# Designing a minibinder against the protease Prp

The target is the ribosomal processing cysteine protease Prp from Furfurilactobacillus.

Target sequence: MIKVDISRNAKRQPVRFVMTGHAGAGDYGEDIVCAAASVLAITTVNALDEIAGVHPTISSDDDNGGFLEVVINDRNQAAETILATFILGMTQVAQKYTQFVTISDGHIN

Starting binder: MSFEEMLAIAQKFGMTEEEAKKGMKKNFKKHVKALGMEDELDDLMDEVDDFLNEDEDEEEQDNVEFRASFPAIAGAAFALALLDWADNQ

Modelled complex:
Amino acid sequence: MIKVDISRNAKRQPVRFVMTGHAGAGDYGEDIVCAAASVLAITTVNALDEIAGVHPTISSDDDNGGFLEVVINDRNQAAETILATFILGMTQVAQKYTQFVTISDGHIN
Amino acid sequence: MSFEEMLAIAQKFGMTEEEAKKGMKKNFKKHVKALGMEDELDDLMDEVDDFLNEDEDEEEQDNVEFRASFPAIAGAAFALALLDWADNQ
Repeated sequence: MIKVDISRNAKRQPVRFVMTGHAGAGDYGEDIVCAAASVLAITTVNALDEIAGVHPTISSDDDNGGFLEVVINDRNQAAETILATFILGMTQVAQKYTQFVTISDGHIN
Repeated sequence: MSFEEMLAIAQKFGMTEEEAKKGMKKNFKKHVKALGMEDELDDLMDEVDDFLNEDEDEEEQDNVEFRASFPAIAGAAFALALLDWADNQ
């Protein structure tokens, strides 16, 4: 199962997301869910870095079943829109594929 | 990420190019509507067609916010297309 954790500041702006889950050599169903979630995460990170110019801090680790942490250090309107799109997309995946993905949103940093 | 890179991922699981394009268009449209961007849908779907067909000398969107969001929406559309396809196998 992939777990997505969204952290928000006191203004409810996203400041961090963490994705944990199975890192590949598991069930076929988990492999394809990991691929889908990874594409969504990668396209989001690339847009934050290359289009919004906010250069998030990225940490990853494959050794503990998969781990990705993205910390948003700067703000602008483009970054807020990109993050809203990511959260909506992951929320829809989690709502449709509840056996494979969960999302927790509303943590205060 | 280009559609060719996404398609390579999809094809590793057995999804065809035709299935990927069809699923991405469907899910992109759903995502645009869910984001409240339905008024811009025709313009965004033209950009999707360019993205899927790599005919790139690029129509720029008038709305900078949409340009920043397009890669993320494309990623979400691909993710849902892949998972919907897998669920029907």

Every structure and outcome here comes from computational prediction, not from an assay.

## The binder's fourth helix

Trial 1. In the binder's fourth helix, Ala68 rests against target Ala78 and Ile82, and Pro71 against target Ile51. Do the substitutions Ala68 to Phe and Pro71 to Asn leave affinity intact?

Prediction: No, affinity drops. Phe68 reaches target Ile51 but loses Ile82, while Asn71 only grazes the surface. The ring may be too bulky, or the amide too polar for this greasy patch. The starting binder remains the parent sequence, the best design so far.

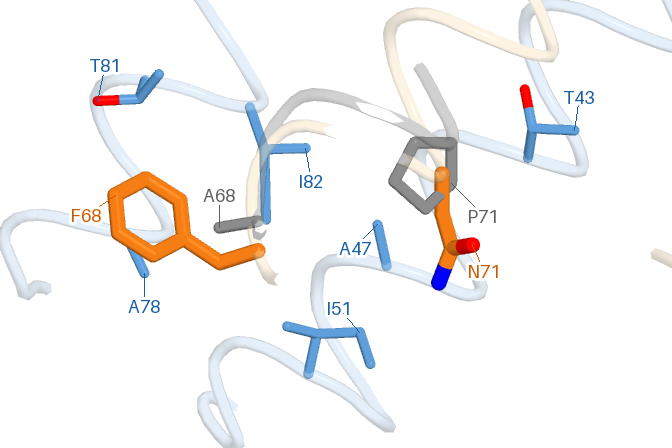
Ala68 to Phe and Pro71 to Asn near target Ile51, Ala78 and Ile82, with old side chains gray, new ones orange and target residues blue. The close-ups each come from a single predicted structure, whose polar contacts are dashed; the discussion ignores those that don't recur across predictions.

Trial 2. Along the same helix, Ile73 touches target Thr85 and Phe78 touches target Val39. Do Ile73 to Phe and Phe78 to Leu make the binder stick better?

Prediction: No, binding worsens, and the pair is discarded. Both residues keep their partners, but binder His31 loses its hydrogen bond to target Gln92, perhaps because the helices shift.

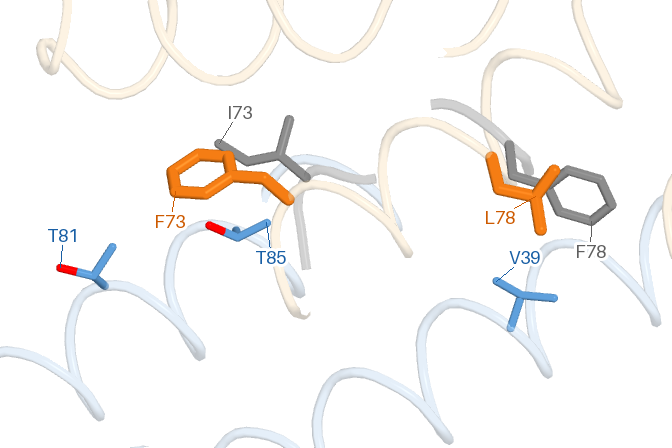
Ile73 to Phe and Phe78 to Leu beside target Val39 and Thr85.

## Contacts around target Val39, Ile32 and Leu88

Trial 3. Binder Met6, in the first helix, skims target Val39 and Thr43, while Ala34, in the second, skims target Leu88 and Gln92. Up, down or flat: what do Met6 to Phe and Ala34 to Val do to binding?

Prediction: Flat, so the parent sequence stays. Phe6 settles against target Val39 and Thr43, and Val34 against target Leu88, but the extra packing brings no evident benefit.

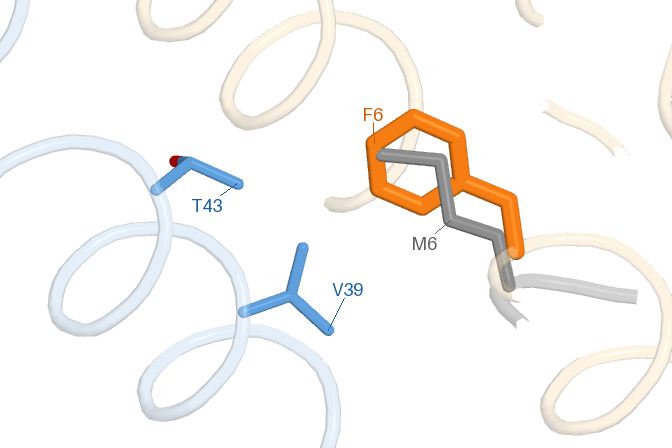
Met6 to Phe beside target Val39 and Thr43.

Trial 4. Phe13, in the binder's first helix, covers target Tyr28, Asp31, Ile32 and Ala35, with a backbone hydrogen bond to Tyr28. Binder His31 touches target Leu88 and bonds to Gln92. Does affinity survive Phe13 to Asn and His31 to Asn?

Prediction: No, it falls sharply, and neither is kept. Asn13 retains only target Ile32 and Asn31 only target Leu88. Short polar side chains probably cover these surfaces poorly.

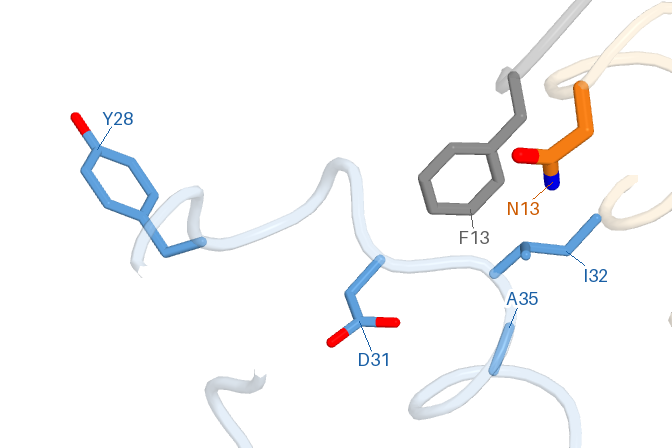
Phe13 to Asn among target Tyr28, Asp31, Ile32 and Ala35.

Trial 5. Binder Ile9 brushes target Ala35 and Val39, and Ala79, in the fourth helix, sits against target Ala36. Do Ile9 to Val and Ala79 to Leu improve binding?

Prediction: No, binding is much worse, and both are dropped. Val9 loses target Val39, while Leu79 adds target Leu40 and Val93. Leucine may crowd a space sized for alanine.

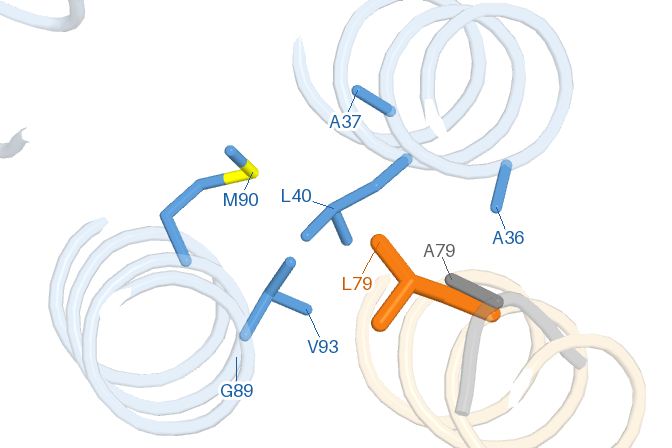
Ala79 to Leu among target Ala36, Leu40 and Val93.

Trial 6. Leu35, in the binder's second helix, lies on target Thr85 and Leu88, and Phe78 on target Val39. Does binding go up, down or stay flat with Leu35 to Ile and Phe78 to Leu?

Prediction: Far down, so the parent sequence stands. Both new residues make only faint contact. Isoleucine branches closer to the backbone than leucine and may fit differently despite its equal size.

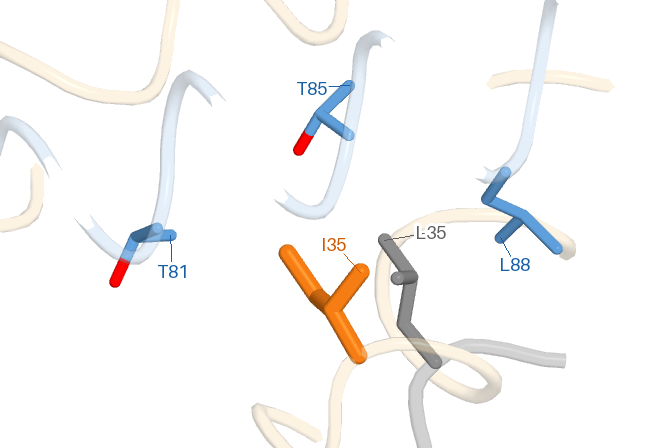
Leu35 to Ile near target Thr81, Thr85 and Leu88.

## Across the interface, from target Ile51 to Lys96

Trial 7. Binder Phe66 has no lasting target contact, and Pro71 meets target Ile51. Do Phe66 to Ile and Pro71 to Tyr leave affinity intact?

Prediction: Affinity actually increases, and this becomes the parent sequence. Ile66 stays off the target, while Tyr71 holds target Ile51, now joined by binder Val64 and Arg67. Replacing proline may steady the helix, and a ring suits this patch, though either substitution could be responsible.

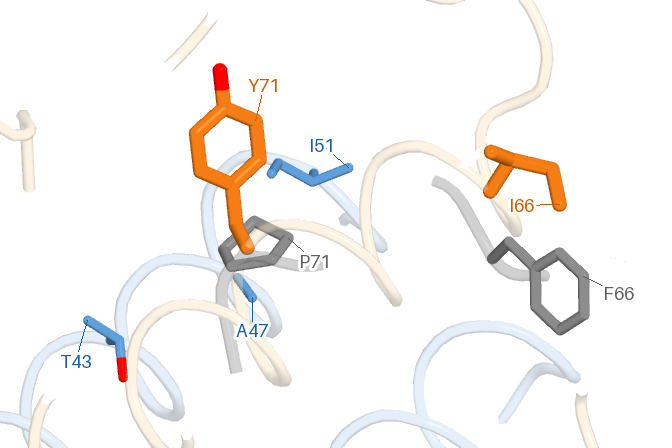
Pro71 to Tyr and Phe66 to Ile, with target Thr43, Ala47 and Ile51.

Trial 8. Binder Phe13 covers the patch around target Tyr28, and Asp84, in the fourth helix, forms a salt bridge with target Lys96. Do Phe13 to Lys and Asp84 to Ser tighten binding?

Prediction: No, they weaken it greatly and are discarded. Lys13 keeps only target Ile32, and neutral Ser84 cannot form the bridge. Both losses plausibly matter.

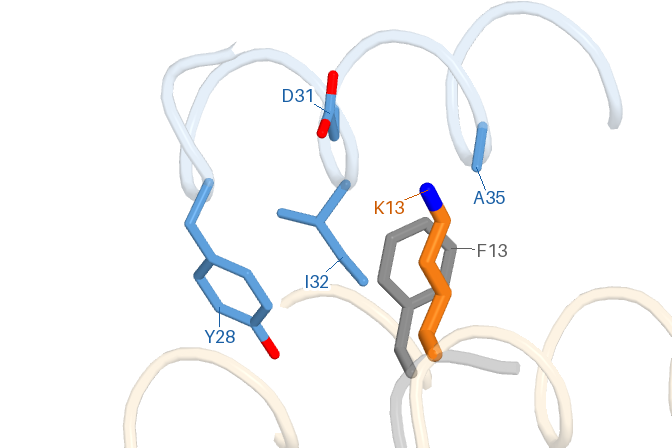
Phe13 to Lys among target Tyr28, Asp31, Ile32 and Ala35.

Trial 9. Binder Phe13 sits on that same patch, and His31 leans on target Leu88. Up, down or flat for Phe13 to Leu and His31 to Phe?

Prediction: Flat, leaving the parent sequence unchanged. Phe31 adds target Gly89. Leu13 keeps only target Ile32, just as Asn and Lys did, so its contacts do not explain the difference. Staying hydrophobic may suffice, or Phe31 may compensate.

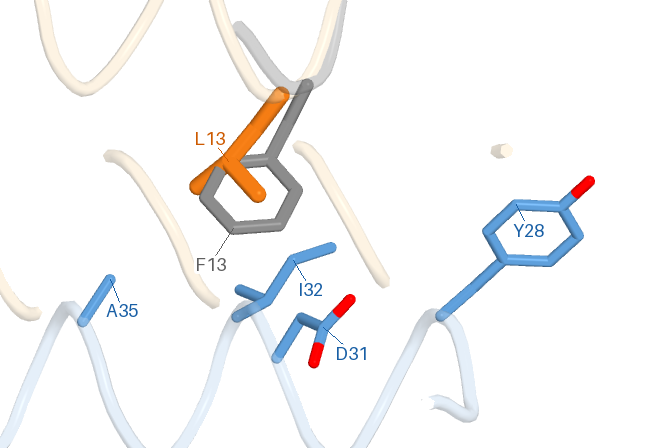
Phe13 to Leu among target Tyr28, Asp31, Ile32 and Ala35.

Trial 10. Binder Met6 skims target Val39 and Thr43, and Leu80, in the fourth helix, touches target Gln92. Is affinity preserved with Met6 to Leu and Leu80 to Met?

Prediction: Yes, it is intact, though neither is adopted. Leu6 closes on target Val39 while Met80 loosens from target Gln92, so small effects may cancel.

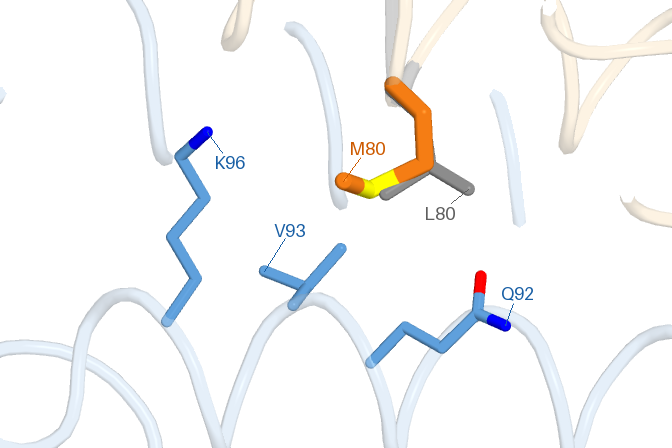
Leu80 to Met near target Gln92, Val93 and Lys96.

Trial 11. Binder Ser69 grazes target Thr81, and Asp84 pairs with target Lys96. Do Ser69 to Gly and Asp84 to Lys give a better grip?

Prediction: No, binding worsens, and the parent sequence stays. Gly69 still grazes the target, but Lys84 forfeits the bridge and puts a positive charge near another. Glycine may also loosen the helix.

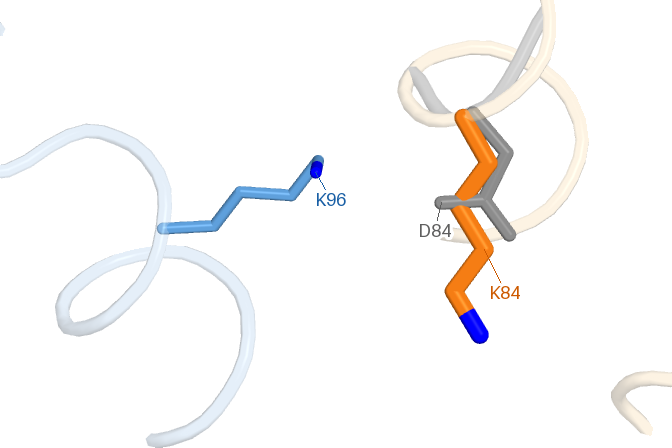
Asp84 to Lys beside target Lys96.

Trial 12. In the binder's fourth helix, Val64 touches target Ile51, and Ala72 touches target Ile82 and Thr85. Which way does binding move with Val64 to Leu and Ala72 to Val?

Prediction: It stays flat, and neither is kept. Leu64 holds target Ile51, and Val72 adds target Phe86. There seems to be room for modest growth, without reward.

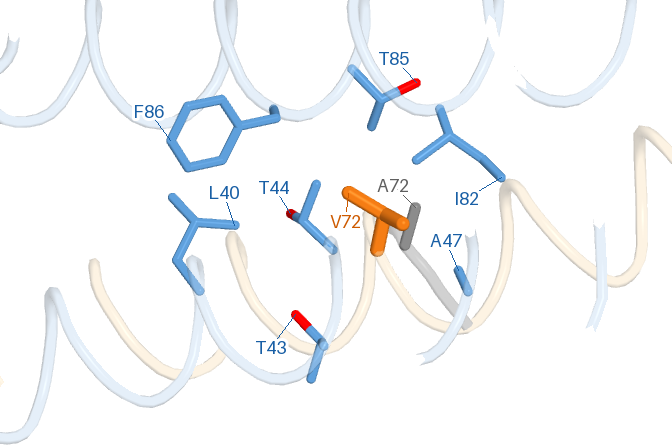
Ala72 to Val among target Ile82, Thr85 and Phe86.

## The target helix from Gln77 to Gln92

Trial 13. Binder Ala34 hardly reaches target Leu88, and Ala76, in the fourth helix, hardly reaches target Leu40, Thr85 and Gly89. Do Ala34 to Lys and Ala76 to Leu leave affinity intact?

Prediction: Affinity in fact rises, giving a new parent sequence. Lys34 hydrogen-bonds to target Gln92, and Leu76 packs against the residues alanine only approached. A filled hollow and a new polar link could both contribute.

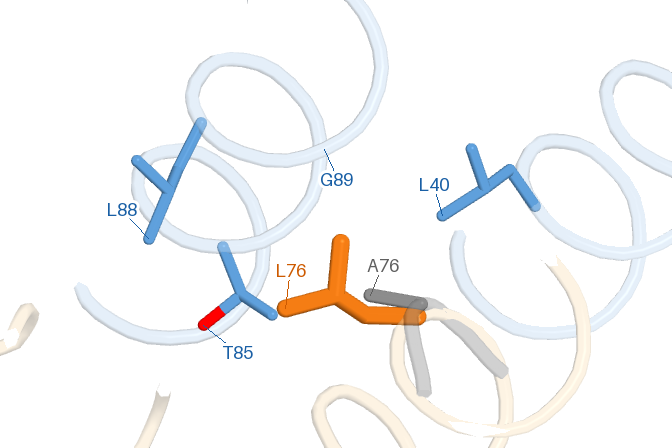
Ala76 to Leu among target Leu40, Thr85 and Gly89.

Trial 14. Binder His31 now touches target Leu88 and Gln92, hydrogen-bonding to the latter, while Phe70 has no stable target contact. Do His31 to Gln and Phe70 to Ala make the binder stick better?

Prediction: Yes, binding improves, and both join the parent sequence. Gln31 keeps the hydrogen bond, and Ala70 stays clear of the target. Binder Tyr71 spreads onto target Thr43 and Asn46, and binder Met37 meets target Thr81, so the benefit may be indirect.

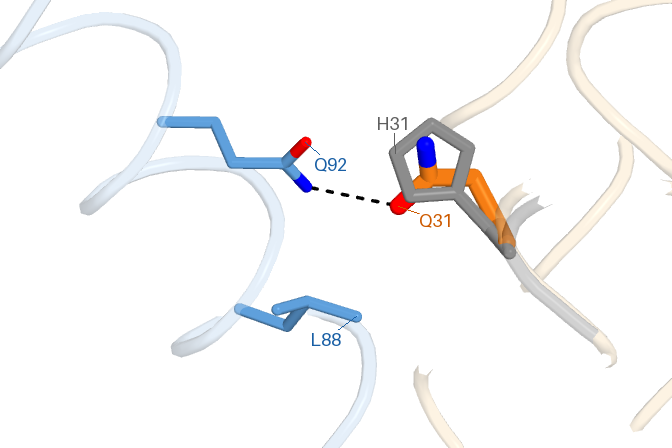
His31 to Gln beside target Leu88 and Gln92.

Trial 15. Binder Met6 now rests on target Val39, and Glu65, in the fourth helix, on target Gln77 and Ala78. Up, down or flat for Met6 to Leu and Glu65 to Asp?

Prediction: Flat, so neither is carried forward. Leu6 keeps target Val39, and Asp65 trades packing on target Ala78 for a hydrogen bond to its backbone, apparently an even exchange.

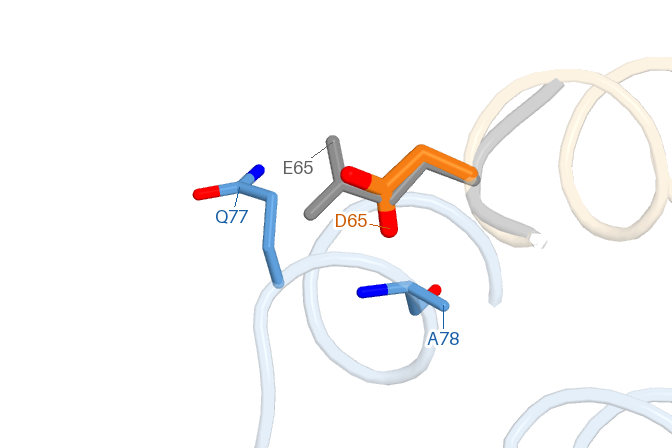
Glu65 to Asp beside target Gln77 and Ala78.

Trial 16. Binder Ala68 nestles against target Ile51 and Ile82, and Ser69 grazes target Thr81. Does affinity hold with Ala68 to Leu and Ser69 to Asn?

Prediction: No, it drops steeply, and both are discarded. Asn69 remains marginal. Leu68 adds target Ala52 and Ala78, but binder Leu35, Met37 and Glu65 lose contacts. As with Phe68, bulk may wedge the surfaces apart.

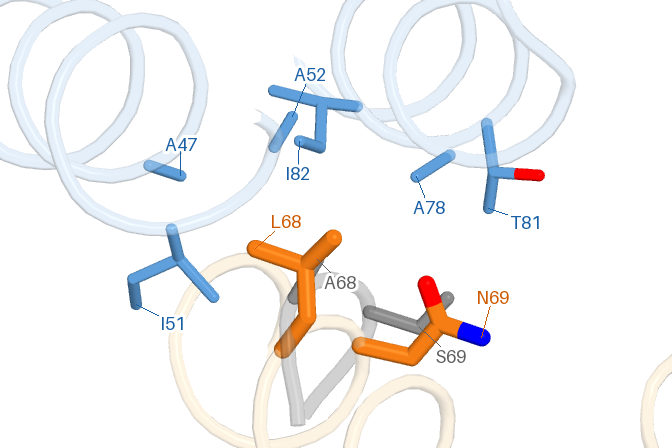
Ala68 to Leu and Ser69 to Asn near target Ile51, Thr81 and Ile82.

Trial 17. Binder Gln31 hydrogen-bonds to target Gln92, and Phe78 lies on target Val39. Do Gln31 to Ile and Phe78 to Leu strengthen binding?

Prediction: No, binding is far worse, and the parent sequence stays. Ile31 cannot make the bond, and Leu78 drifts off the target. Since Phe31 was tolerated without that bond, shape or the change at position 78 may matter more.

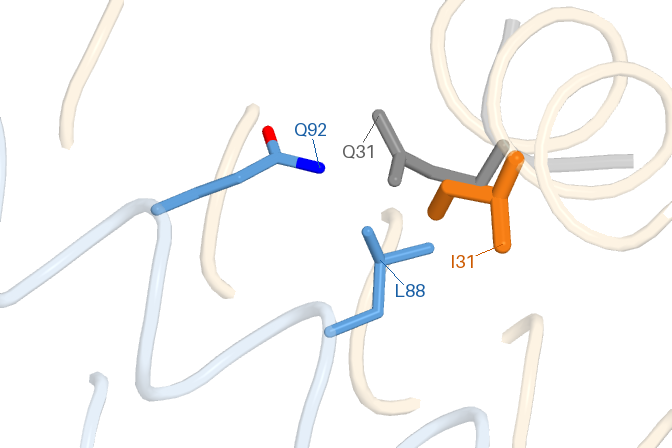
Gln31 to Ile beside target Leu88 and Gln92.

Trial 18. Binder Leu35 covers target Ala84, Thr85 and Leu88, and Leu76 meets target Leu40, Thr85 and Gly89. Up, down or flat for Leu35 to Lys and Leu76 to Phe?

Prediction: Sharply down, and neither is kept. Lys35 swaps its packing for a hydrogen bond to target Thr85. Phe76 extends to target Leu88 and Gln92, and binder Gln31 and Lys34 lose their bonds to Gln92, suggesting an overfilled hollow.

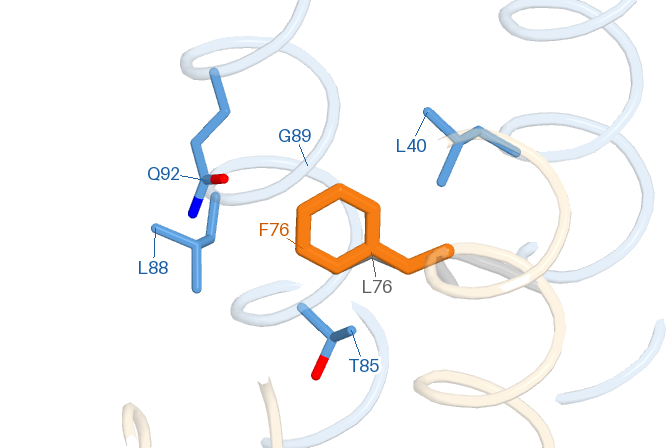
Leu76 to Phe among target Leu40, Thr85, Leu88, Gly89 and Gln92.

## What the target wants

The best design comes from trial 14 and carries His31 to Gln, Ala34 to Lys, Phe66 to Ile, Phe70 to Ala, Pro71 to Tyr and Ala76 to Leu. It is predicted to bind far better than the starting binder, with a confidently modelled interface.

Final binder: MSFEEMLAIAQKFGMTEEEAKKGMKKNFKKQVKKLGMEDELDDLMDEVDDFLNEDEDEEEQDNVEIRASAYAIAGLAFALALLDWADNQ

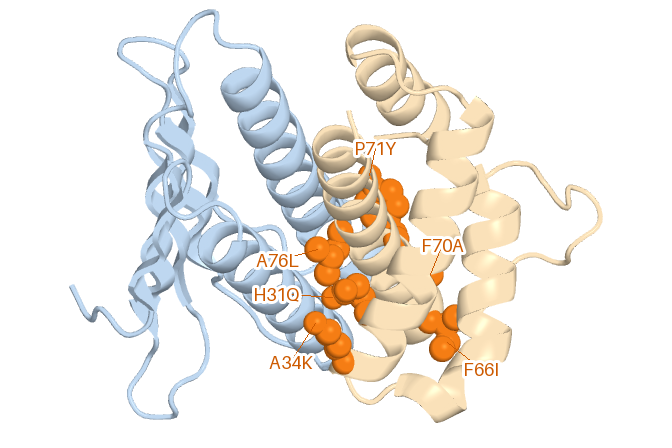
The final complex, with the target pale blue, the binder pale orange and side chains that differ from the start as orange spheres.

Substitutions came in pairs, so preferences at single positions are inferences. The predictions favor hydrophobic side chains matched to the available space: tyrosine at binder position 71 over target Ile51, leucines at 35 and 76 around target Thr85, phenylalanine at 78 on target Val39, and phenylalanine or possibly leucine at 13 by target Ile32. Binder Leu82 and Leu83, never varied, also pack against target Ile32 and Ala36.

Among polar contacts, the predictions favor glutamine at binder position 31 and lysine at 34 facing target Gln92, and aspartate at 84 facing target Lys96. They argue against enlarging binder Ala68 or Ala79, putting a ring at 76, placing polar residues at 13 or 35, using leucine at 78, or removing the negative charge at 84. On this target, added contacts alone are a poor guide to predicted affinity.